# Antibody variants against a GIY-YIG catalytic domain-containing protein

The starting design is an antibody Fv that sits on a mostly helical patch of its target, a GIY-YIG catalytic domain-containing protein. All structures and binding outcomes here are computed, not measured.

Target sequence: MTINELTPKPTVKLQFKLVSFKTVPQENGCYILTTFDNTILYIGLATNLNKRFKQHLDNPEKTNPTSEGKAIWFYFTTFDPRNLQKLERTWLNQFSDKHGRLPILNKVNSPIG

Starting design: VH: QVQLQESGPGLVKPSETLSLTCTVSGFSVDDYNLHWVRQAPGKGLEWLGVIGDEGSPTYNTPFTSRLTISVDTSKNQFSLKLSSVTAADTAVYYCARSELRAFDHWGQGTLVTVSS VL: EIVLTQSPDFQSVTPKEKVTITCRASQSVDDYLHWYQQKPDQSPKLLIKHASELVSGIPSRFSGSGSGTDFTLTINSLEAEDAATYYCQQSNRLPLTFGQGTKLEIK

Structure prediction before any mutation:
Amino acid sequence: MTINELTPKPTVKLQFKLVSFKTVPQENGCYILTTFDNTILYIGLATNLNKRFKQHLDNPEKTNPTSEGKAIWFYFTTFDPRNLQKLERTWLNQFSDKHGRLPILNKVNSPIG
Amino acid sequence: QVQLQESGPGLVKPSETLSLTCTVSGFSVDDYNLHWVRQAPGKGLEWLGVIGDEGSPTYNTPFTSRLTISVDTSKNQFSLKLSSVTAADTAVYYCARSELRAFDHWGQGTLVTVSS
Amino acid sequence: EIVLTQSPDFQSVTPKEKVTITCRASQSVDDYLHWYQQKPDQSPKLLIKHASELVSGIPSRFSGSGSGTDFTLTINSLEAEDAATYYCQQSNRLPLTFGQGTKLEIK
């Protein structure tokens, strides 16, 4: 499943690298890590997208290669904090409806943040 | 003020389990990736493992069968257990926080001696 | 595993001279290379992060350069308090690894 198959689509695309961290806003939102060819590896939410981006970039498990590829893109959309979990679940349900599983880097549902 | 402090027994018998706790203040264990690093007397630094904000640890390959890293969010602590220790496990043990891949804050270190 | 090789292992240096320590990685670590200072019986202290970014509170006589596989820590005008062991460390790939260390002494 690729990023183009999600509804709604995230609104911003950034490289998942150090150079991007100052561009990620300190706002509520939902986000997705993908391979270079937009294969979905992780779906999450954050009350602070900038902090969450830095935490993931600091985690080699999110940055190292998987059997499905390596996280290259950080897609996000800022979103109403009261509805973060609903958007995240919408994307996770779309993924699991197609694949019968969570994305490879998602081990549990993201907590309400 | 960010602080990390290691605690635990300084002497452990061979074949037993080494157990250490890192107590942190000035930040939440939920917000950072947290590491254990050790240094044998007169030797260099050796990374043992990390535990992330999702509670899933990753261990350096030689330690995967003996090492457990865990977090206790309610106490703002994270812990190391190393089973089946030998004299080769004698070292100063450090806990450390990383931010954007660098270890920006370290505990003072605690010496653990493995001896009969 | 990425091996970091520092040079020199040891150097005795006169105060106010320029000191250069190198770190060579066995494969690319991009800019995920960091430098630490460790004095006897103390924990390591972060000096330089991301190859060249000086940490707040560290004297400006310290600088870092390089990317990929070849990195340099420079101390312009060495002071007596700089006598320590210096380590490079990579965080591009697991396991995280350190160089073997470079011990600086003051003449």

Numbering is sequential along each chain. Heavy-chain Asn33, Ser98 and Arg101 gather around target Asp58, while acidic heavy-chain residues pair with target Lys51, Arg52, Lys54 and Lys62. The light chain rests against target Leu18 and Pro60. Each design is made from, and compared with, the best so far, called the template.

## Design 1: light-chain p.Asn92Asp

Light-chain Asn92 in CDR-L3, which only grazes target Asn64, becomes aspartate. The mutation is predicted to be harmless but no help, so the template stays. The aspartate finds no lasting partner, and there was probably little contact to lose in this pose.

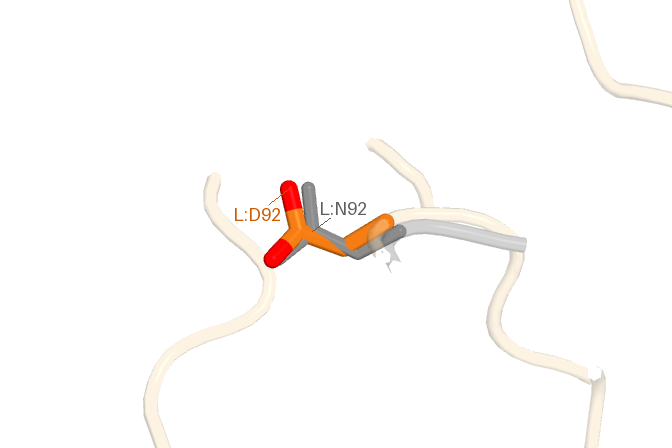
Light-chain p.Asn92Asp, with the old side chain gray and the new one orange; target residues, blue in the close-ups, are too distant to appear here. Throughout, dashed lines are the polar contacts of just the one model drawn; the text follows the consensus of the predictions, so the two can differ.

## Design 2: heavy-chain p.Glu54Tyr

Tyrosine replaces heavy-chain Glu54 in CDR-H2, which hydrogen-bonds to target Tyr42 and forms salt bridges with Arg52 and Lys62. This is predicted to be helpful, and the design becomes the template.

The tyrosine lies against target Arg52 and Pro111 and hydrogen-bonds to Arg52 and the Leu45 backbone. The pose shifts, and the backbone of light-chain Asn92 now bonds to target Asn64. The gain may reflect this new seating as well as the ring's broad packing surface.

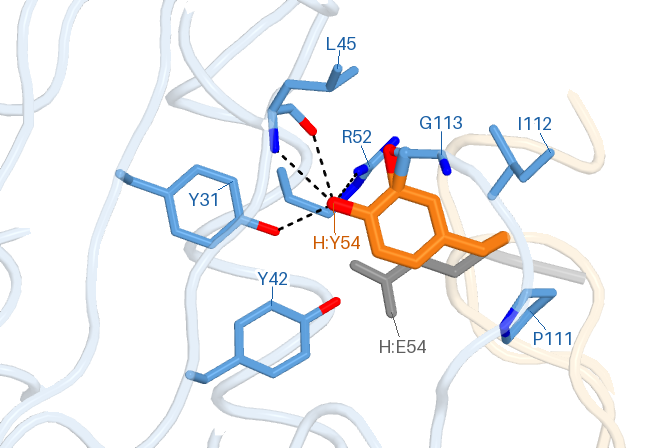
Heavy-chain p.Glu54Tyr near target Tyr42, Leu45, Arg52 and Pro111, with the old binder overlaid on the new pose.

## Design 3: heavy-chain p.Ser98Thr and light-chain p.Ser91Met

Heavy-chain Ser98 in CDR-H3, hydrogen-bonded to target Asp58, becomes threonine, and light-chain Ser91, just reaching target Pro60, becomes methionine. The pair is predicted to be helpful, and both are carried forward.

Threonine keeps the bond to target Asp58, while methionine settles against Pro60. Extra nonpolar contact with no polar bond sacrificed is a plausible reason, though neither mutation can be credited alone.

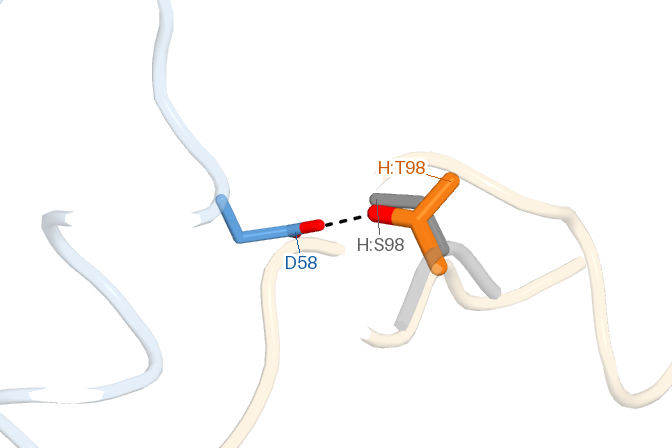
Heavy-chain p.Ser98Thr beside target Asp58.

## Design 4: heavy-chain p.Gly55Asp and p.Arg101Lys

Heavy-chain Gly55, which has no stable contact, becomes aspartate. Lysine replaces heavy-chain Arg101, a CDR-H3 residue that hydrogen-bonds to target Leu57, Asp58 and Thr63 and lies against Asp58 and Pro60. Together they are predicted to be very harmful, and the template is kept.

In a shifted pose, lysine retains the bonds to target Leu57 and Asp58 but loses Thr63 and Pro60. The aspartate has no steady partner. Charge alone may not replace arginine's flat, multi-donor tip, although losing glycine's flexibility could also matter.

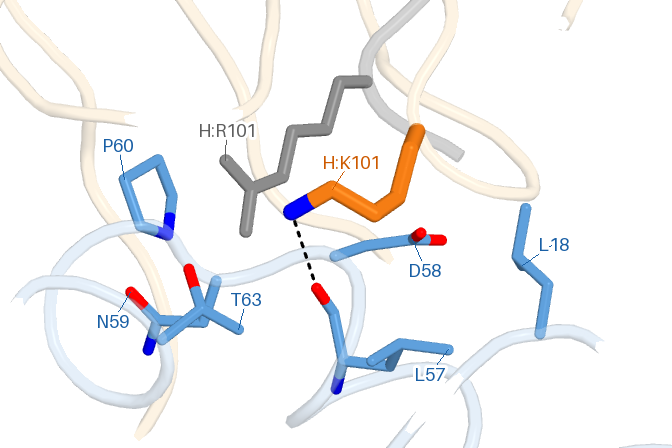
Heavy-chain p.Arg101Lys among target Leu57, Asp58, Pro60 and Thr63.

## Design 5: heavy-chain p.Asp30Ser and p.Tyr32Leu

In CDR-H1, heavy-chain Asp30 and Tyr32 both bond through their backbones to target Gln55. Changing them to serine and leucine is predicted to be strongly harmful, and neither mutation is kept.

Both bonds disappear, as does the one from heavy-chain Asn33 to target Asp58. The original side chains may hold the loop in a shape that presents its bonding groups to the helix.

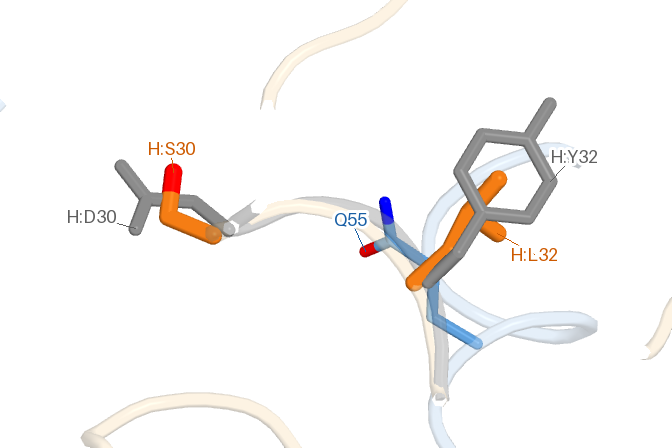
Heavy-chain p.Asp30Ser and p.Tyr32Leu near target Gln55, with the old binder overlaid on the new pose.

## Design 6: heavy-chain p.Asp31Leu and p.Gly52Arg

Leucine replaces heavy-chain Asp31, which forms a salt bridge with target Lys51, and arginine replaces heavy-chain Gly52, which skims target Gln55. The combination is predicted to be very harmful and is dropped.

Leucine still leans on target Lys51 without the charge pairing, and the arginine gains a salt bridge to target Glu61. However, heavy-chain Tyr54 loses its packing against target Arg52, and light-chain Asn92 its bond to target Asn64. A bulky residue in place of glycine may unsettle the fit, but the effects are not separated.

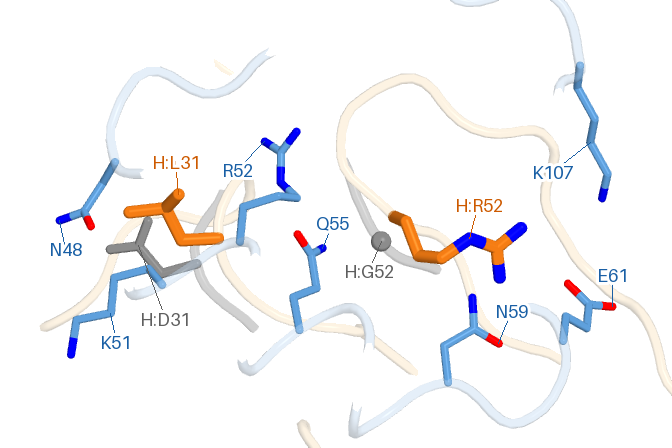
Heavy-chain p.Asp31Leu and p.Gly52Arg with target Lys51, Arg52, Gln55 and Glu61.

## Design 7: light-chain p.Asn92Asp

Aspartate again replaces light-chain Asn92, whose backbone in this template bonds to target Asn64. Here it is predicted to be harmful, so asparagine stays.

The aspartate holds no stable contact, the pose moves, and heavy-chain Asn33 and Thr98 lose bonds to target Asp58. The contrast with design 1 suggests that this position matters once it takes part in the interface.

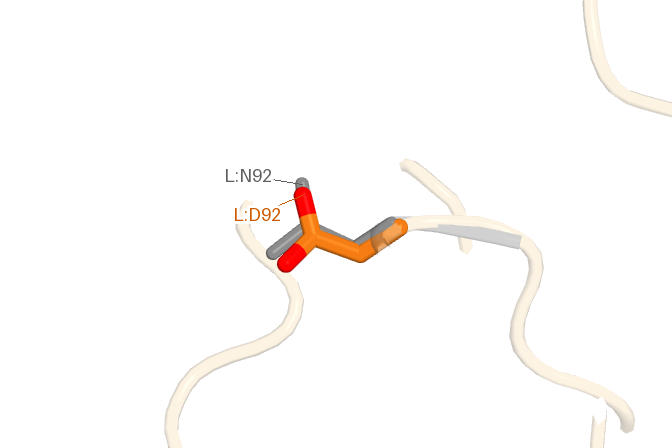
Light-chain p.Asn92Asp, with the old binder overlaid on the new pose and no target residue near enough to draw.

## Design 8: heavy-chain p.Tyr54Glu

Heavy-chain Tyr54, now resting against target Arg52, Gln55 and His56, returns to glutamate. The reversal is predicted to be harmless, with no gain, and the template is unchanged.

As the pose shifts, glutamate recovers its bond to target Tyr42 and its salt bridges with Arg52 and Lys62, though it lies near the like charge of Glu61. The recovered contacts may offset the lost ring. Tyrosine's advantage in design 2 thus seems to depend on the surrounding sequence.

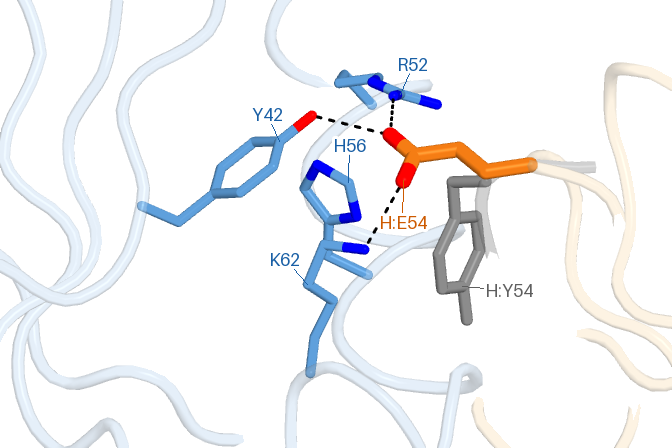
Heavy-chain p.Tyr54Glu with target Tyr42, Arg52, His56 and Lys62, the old binder overlaid on the new pose.

## Design 9: heavy-chain p.Tyr54Trp

Tryptophan takes the place of heavy-chain Tyr54, which lies on target Arg52, Gln55 and His56. Predicted to be harmful, the mutation is left behind. The new ring contacts target Asn59 instead of those residues, which suggests that it is too large for the space tyrosine occupies.

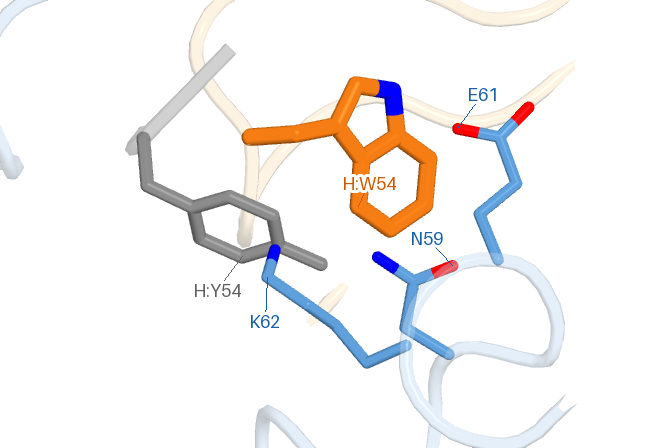
Heavy-chain p.Tyr54Trp with target Asn59, Glu61 and Lys62, the old binder overlaid on the new pose.

## Design 10: heavy-chain p.Asp31Thr and p.Leu100Phe

Heavy-chain Asp31, salt-bridged to target Lys51, becomes threonine. Heavy-chain Leu100, which touches target Leu18 and bonds through its backbone to Asp58, becomes phenylalanine. These mutations are predicted to be helpful and give the new template.

Threonine stays against target Lys51 without the salt bridge. Phenylalanine keeps leucine's contacts and adds packing against target Lys54, which also gains a hydrogen bond from heavy-chain Tyr32. The ring may better cover the nonpolar surface of target Leu18 and the Lys54 stalk, though its share of the gain is not isolated.

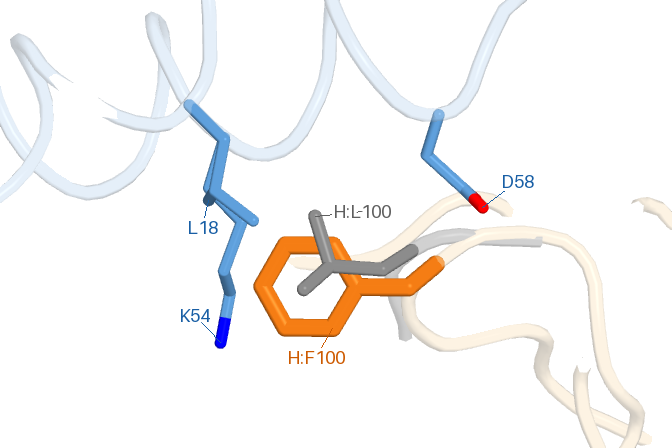
Heavy-chain p.Leu100Phe with target Leu18, Lys54 and Asp58.

## Design 11: heavy-chain p.Thr31Asp and light-chain p.Asn92Asp

Aspartates replace heavy-chain Thr31, which rests on target Lys51, and light-chain Asn92, whose backbone bonds to target Asn64. The template stays, as the pair is predicted to be harmful.

The salt bridge to target Lys51 returns, but light-chain Asp92 only brushes target Thr63 and Lys70, and the pose shifts. Design 7 makes the light-chain mutation the likelier cause.

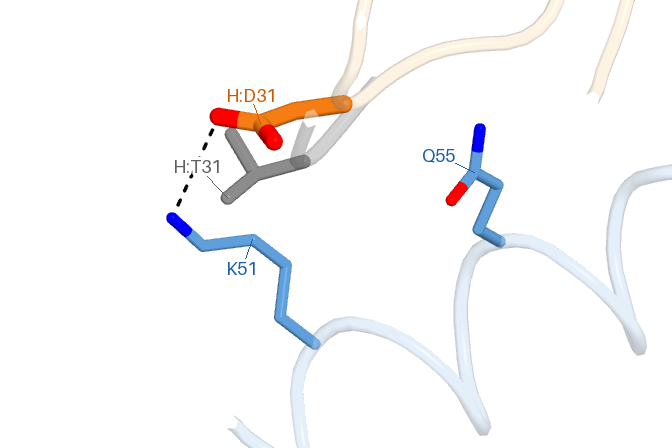
Heavy-chain p.Thr31Asp beside target Lys51 and Gln55.

## Design 12: heavy-chain p.Ser56His

Heavy-chain Ser56 in CDR-H2, in faint contact with target Val108 and Ser110, becomes histidine. The change is predicted to be neutral and is not adopted.

Histidine merely grazes target Asn109. Nearby, heavy-chain Asp53 gains contacts with target Tyr42, His56 and Lys62 while heavy-chain Tyr54 loses packing, so gains and losses may cancel.

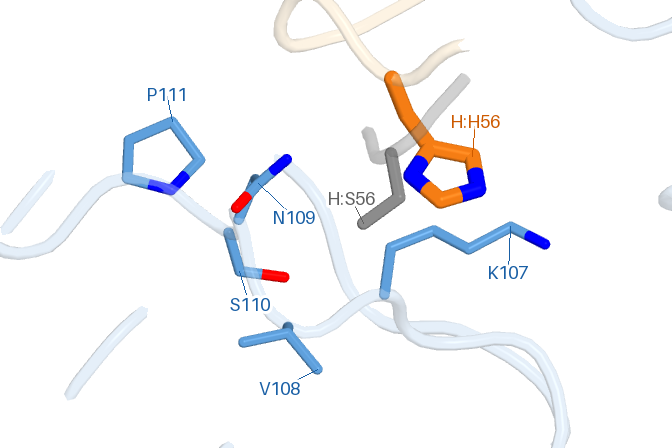
Heavy-chain p.Ser56His alongside target Lys107 through Pro111.

## Design 13: heavy-chain p.Tyr54Glu and light-chain p.Asn92Asp

Glutamate replaces heavy-chain Tyr54, which lies on target Arg52, Gln55 and His56 and bonds to Tyr42 and Asn59. Light-chain Asn92, the partner of target Asn64, becomes aspartate. This pairing is predicted to be severely harmful and is discarded.

Both acids form salt bridges, the glutamate with target Lys62 and the aspartate with target Lys70. Yet the binder shifts, and heavy-chain Asn33 and Thr98 lose bonds to target Asp58. Outlying charge pairs apparently cannot make up for a disturbed centre.

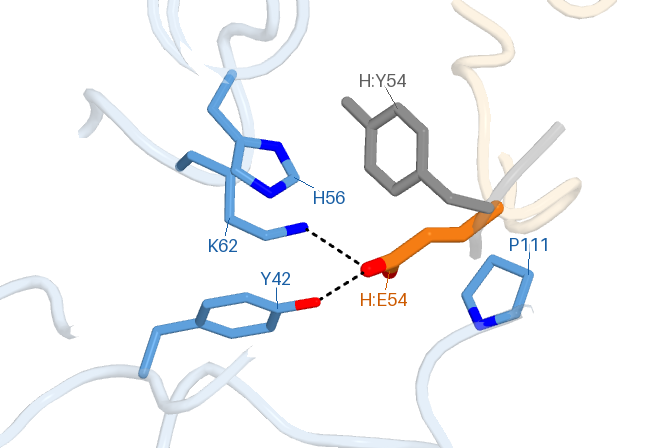
Heavy-chain p.Tyr54Glu with target Tyr42, His56, Lys62 and Pro111, the old binder overlaid on the new pose.

## Design 14: heavy-chain p.Asn33Arg and light-chain p.Asn92Thr

Heavy-chain Asn33, which bonds to the backbones and side chains of target Gln55 and Asp58, becomes arginine. Light-chain Asn92, bonded to target Asn64, becomes threonine. The two are predicted to be very harmful, and the template stands.

No reliable pose emerges, so new contacts cannot be assigned. Arginine may be too long for a site that suits a compact amide, but the threonine could contribute too.

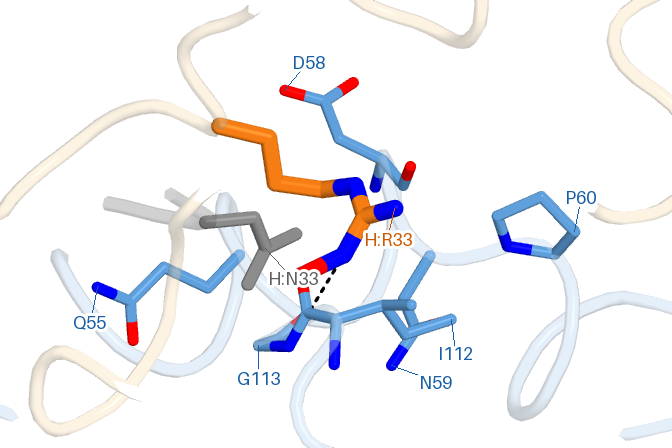
Heavy-chain p.Asn33Arg with target Gln55, Asp58, Asn59 and Pro60.

## Design 15: heavy-chain p.Thr31Asp and light-chain p.Met91Ser

Heavy-chain Thr31, against target Lys51, reverts to aspartate, and light-chain Met91, against target Pro60, reverts to serine. The double reversal is predicted to be harmless, though no better, and the template remains.

Aspartate regains the salt bridge to target Lys51, while serine scarcely reaches Pro60. Either the effects offset each other or neither position is decisive here.

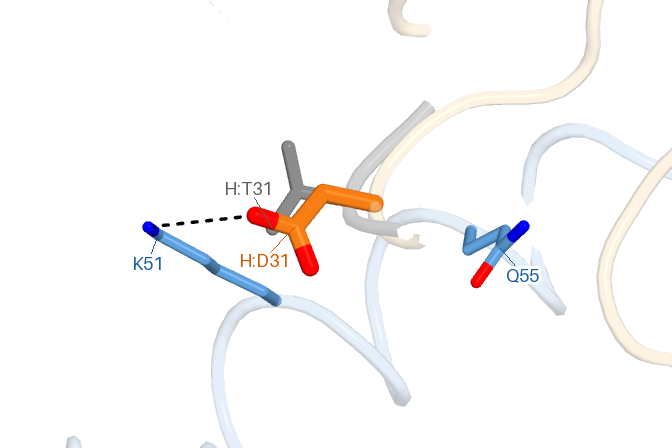
Heavy-chain p.Thr31Asp near target Lys51 and Gln55.

## Design 16: heavy-chain p.Arg101Glu

Glutamate replaces heavy-chain Arg101, which engages target Leu57, Asp58, Pro60 and Thr63. On its own, this mutation is predicted to be strongly harmful, and arginine is retained.

The binder can no longer be placed with confidence. A likely reason is that glutamate removes arginine's side-chain hydrogen-bond donors and brings negative charge close to target Asp58.

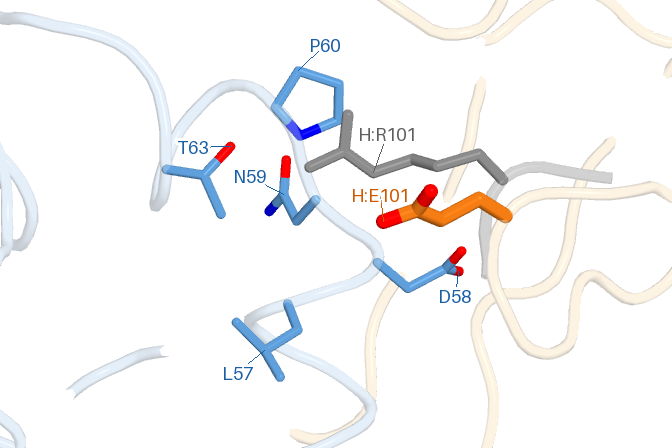
Heavy-chain p.Arg101Glu, laid onto the earlier design's pose, with target Leu57, Asp58, Pro60 and Thr63.

## Design 17: heavy-chain p.Tyr54Ser and light-chain p.Arg93Ile

Heavy-chain Tyr54, spanning target Tyr42, Arg52, Gln55, His56 and Asn59, becomes serine. Light-chain Arg93, loosely touching target Pro60 and Asn64, becomes isoleucine. Neither is carried forward, since together they are predicted to be harmful.

Serine only skims target Asn109, while isoleucine keeps the same faint contacts as arginine. Loss of the ring is the more visible explanation, although the light-chain mutation may share the cost.

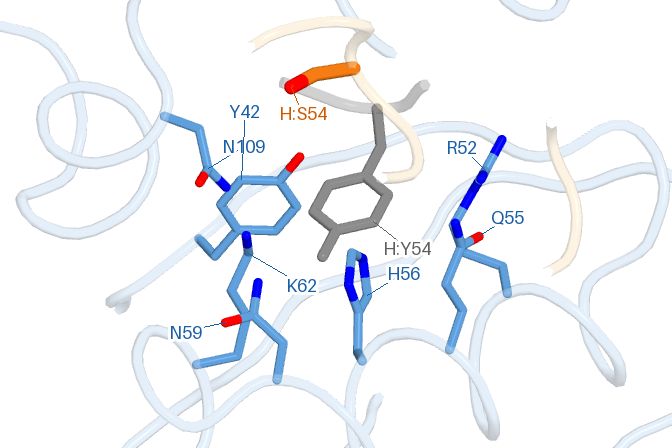
Heavy-chain p.Tyr54Ser with target Tyr42, Arg52, Gln55, His56, Asn59 and Asn109.

## Design 18: heavy-chain p.Tyr54Glu and p.Phe100Leu

Heavy-chain Tyr54, against target Arg52, Gln55 and His56, returns to glutamate, and heavy-chain Phe100, against target Leu18 and Lys54, returns to leucine. The result is predicted to be harmful, leaving the template in place.

Glutamate restores its salt bridges, and leucine keeps phenylalanine's partners while adding target Phe21. However, the pose shifts, and heavy-chain Tyr32 loses its bonds to target Lys54 and Gln55. Because glutamate alone is harmless in design 8, losing phenylalanine may matter more, though that comparison uses an earlier template.

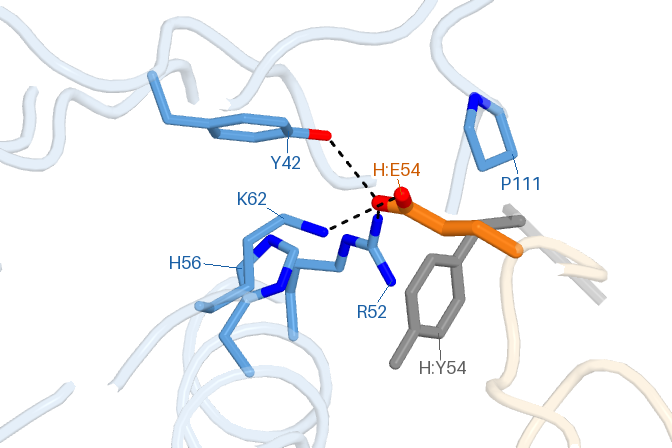
Heavy-chain p.Tyr54Glu with target Tyr42, Arg52, His56 and Lys62, the old binder overlaid on the new pose.

## Heavy-chain p.Asp31Thr, p.Glu54Tyr, p.Ser98Thr and p.Leu100Phe with light-chain p.Ser91Met

Design 10, which carries these five mutations, is the best overall. It is predicted to bind far better than the starting design, and its interface is modelled with confidence.

Final design: VH: QVQLQESGPGLVKPSETLSLTCTVSGFSVDTYNLHWVRQAPGKGLEWLGVIGDYGSPTYNTPFTSRLTISVDTSKNQFSLKLSSVTAADTAVYYCARTEFRAFDHWGQGTLVTVSS VL: EIVLTQSPDFQSVTPKEKVTITCRASQSVDDYLHWYQQKPDQSPKLLIKHASELVSGIPSRFSGSGSGTDFTLTINSLEAEDAATYYCQQMNRLPLTFGQGTKLEIK

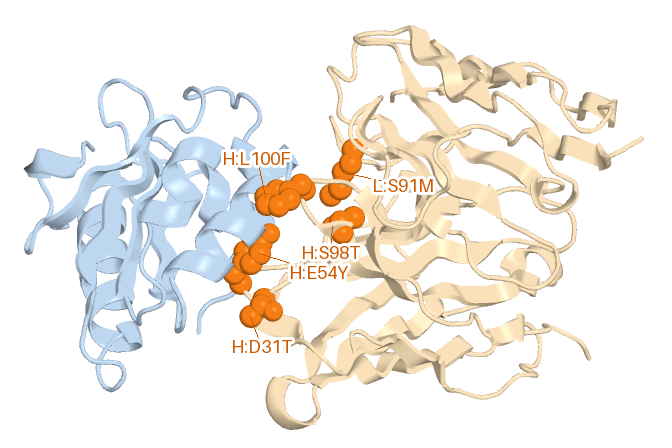
The whole final complex, with the target pale blue, the binder pale orange and the side chains that differ from the start as orange spheres.

## What this target wants from a binder

The predictions favor a hydrogen-bond network centred on target Gln55 and Asp58. The heavy chain supplies it through a compact amide at Asn33, a small hydroxyl side chain at Thr98 and the donor-rich Arg101, which also reaches target Leu57 and Thr63. Heavy-chain Tyr32 and the acidic Glu99 hold target Lys54, while light-chain Asn92 bonds to target Asn64.

Around that network, they favor fitted packing: an aromatic ring at heavy-chain position 100 over target Leu18 and Lys54, and nonpolar light-chain Met91 and Leu94 against target Pro60, although the methionine may be dispensable. Heavy-chain position 54 suits tyrosine over tryptophan, with glutamate matching it in one setting. Heavy-chain positions 31 and 56 appear to allow some variation.

The predictions argue against an acid at heavy-chain position 101, or at light-chain position 92 once it engages the target. Less directly, through paired mutations, they disfavor arginine at heavy-chain positions 33 and 52 and replacing heavy-chain Asp30 and Tyr32 together. An added salt bridge is no assurance of better predicted binding, especially when the bonds to target Asp58 are disturbed.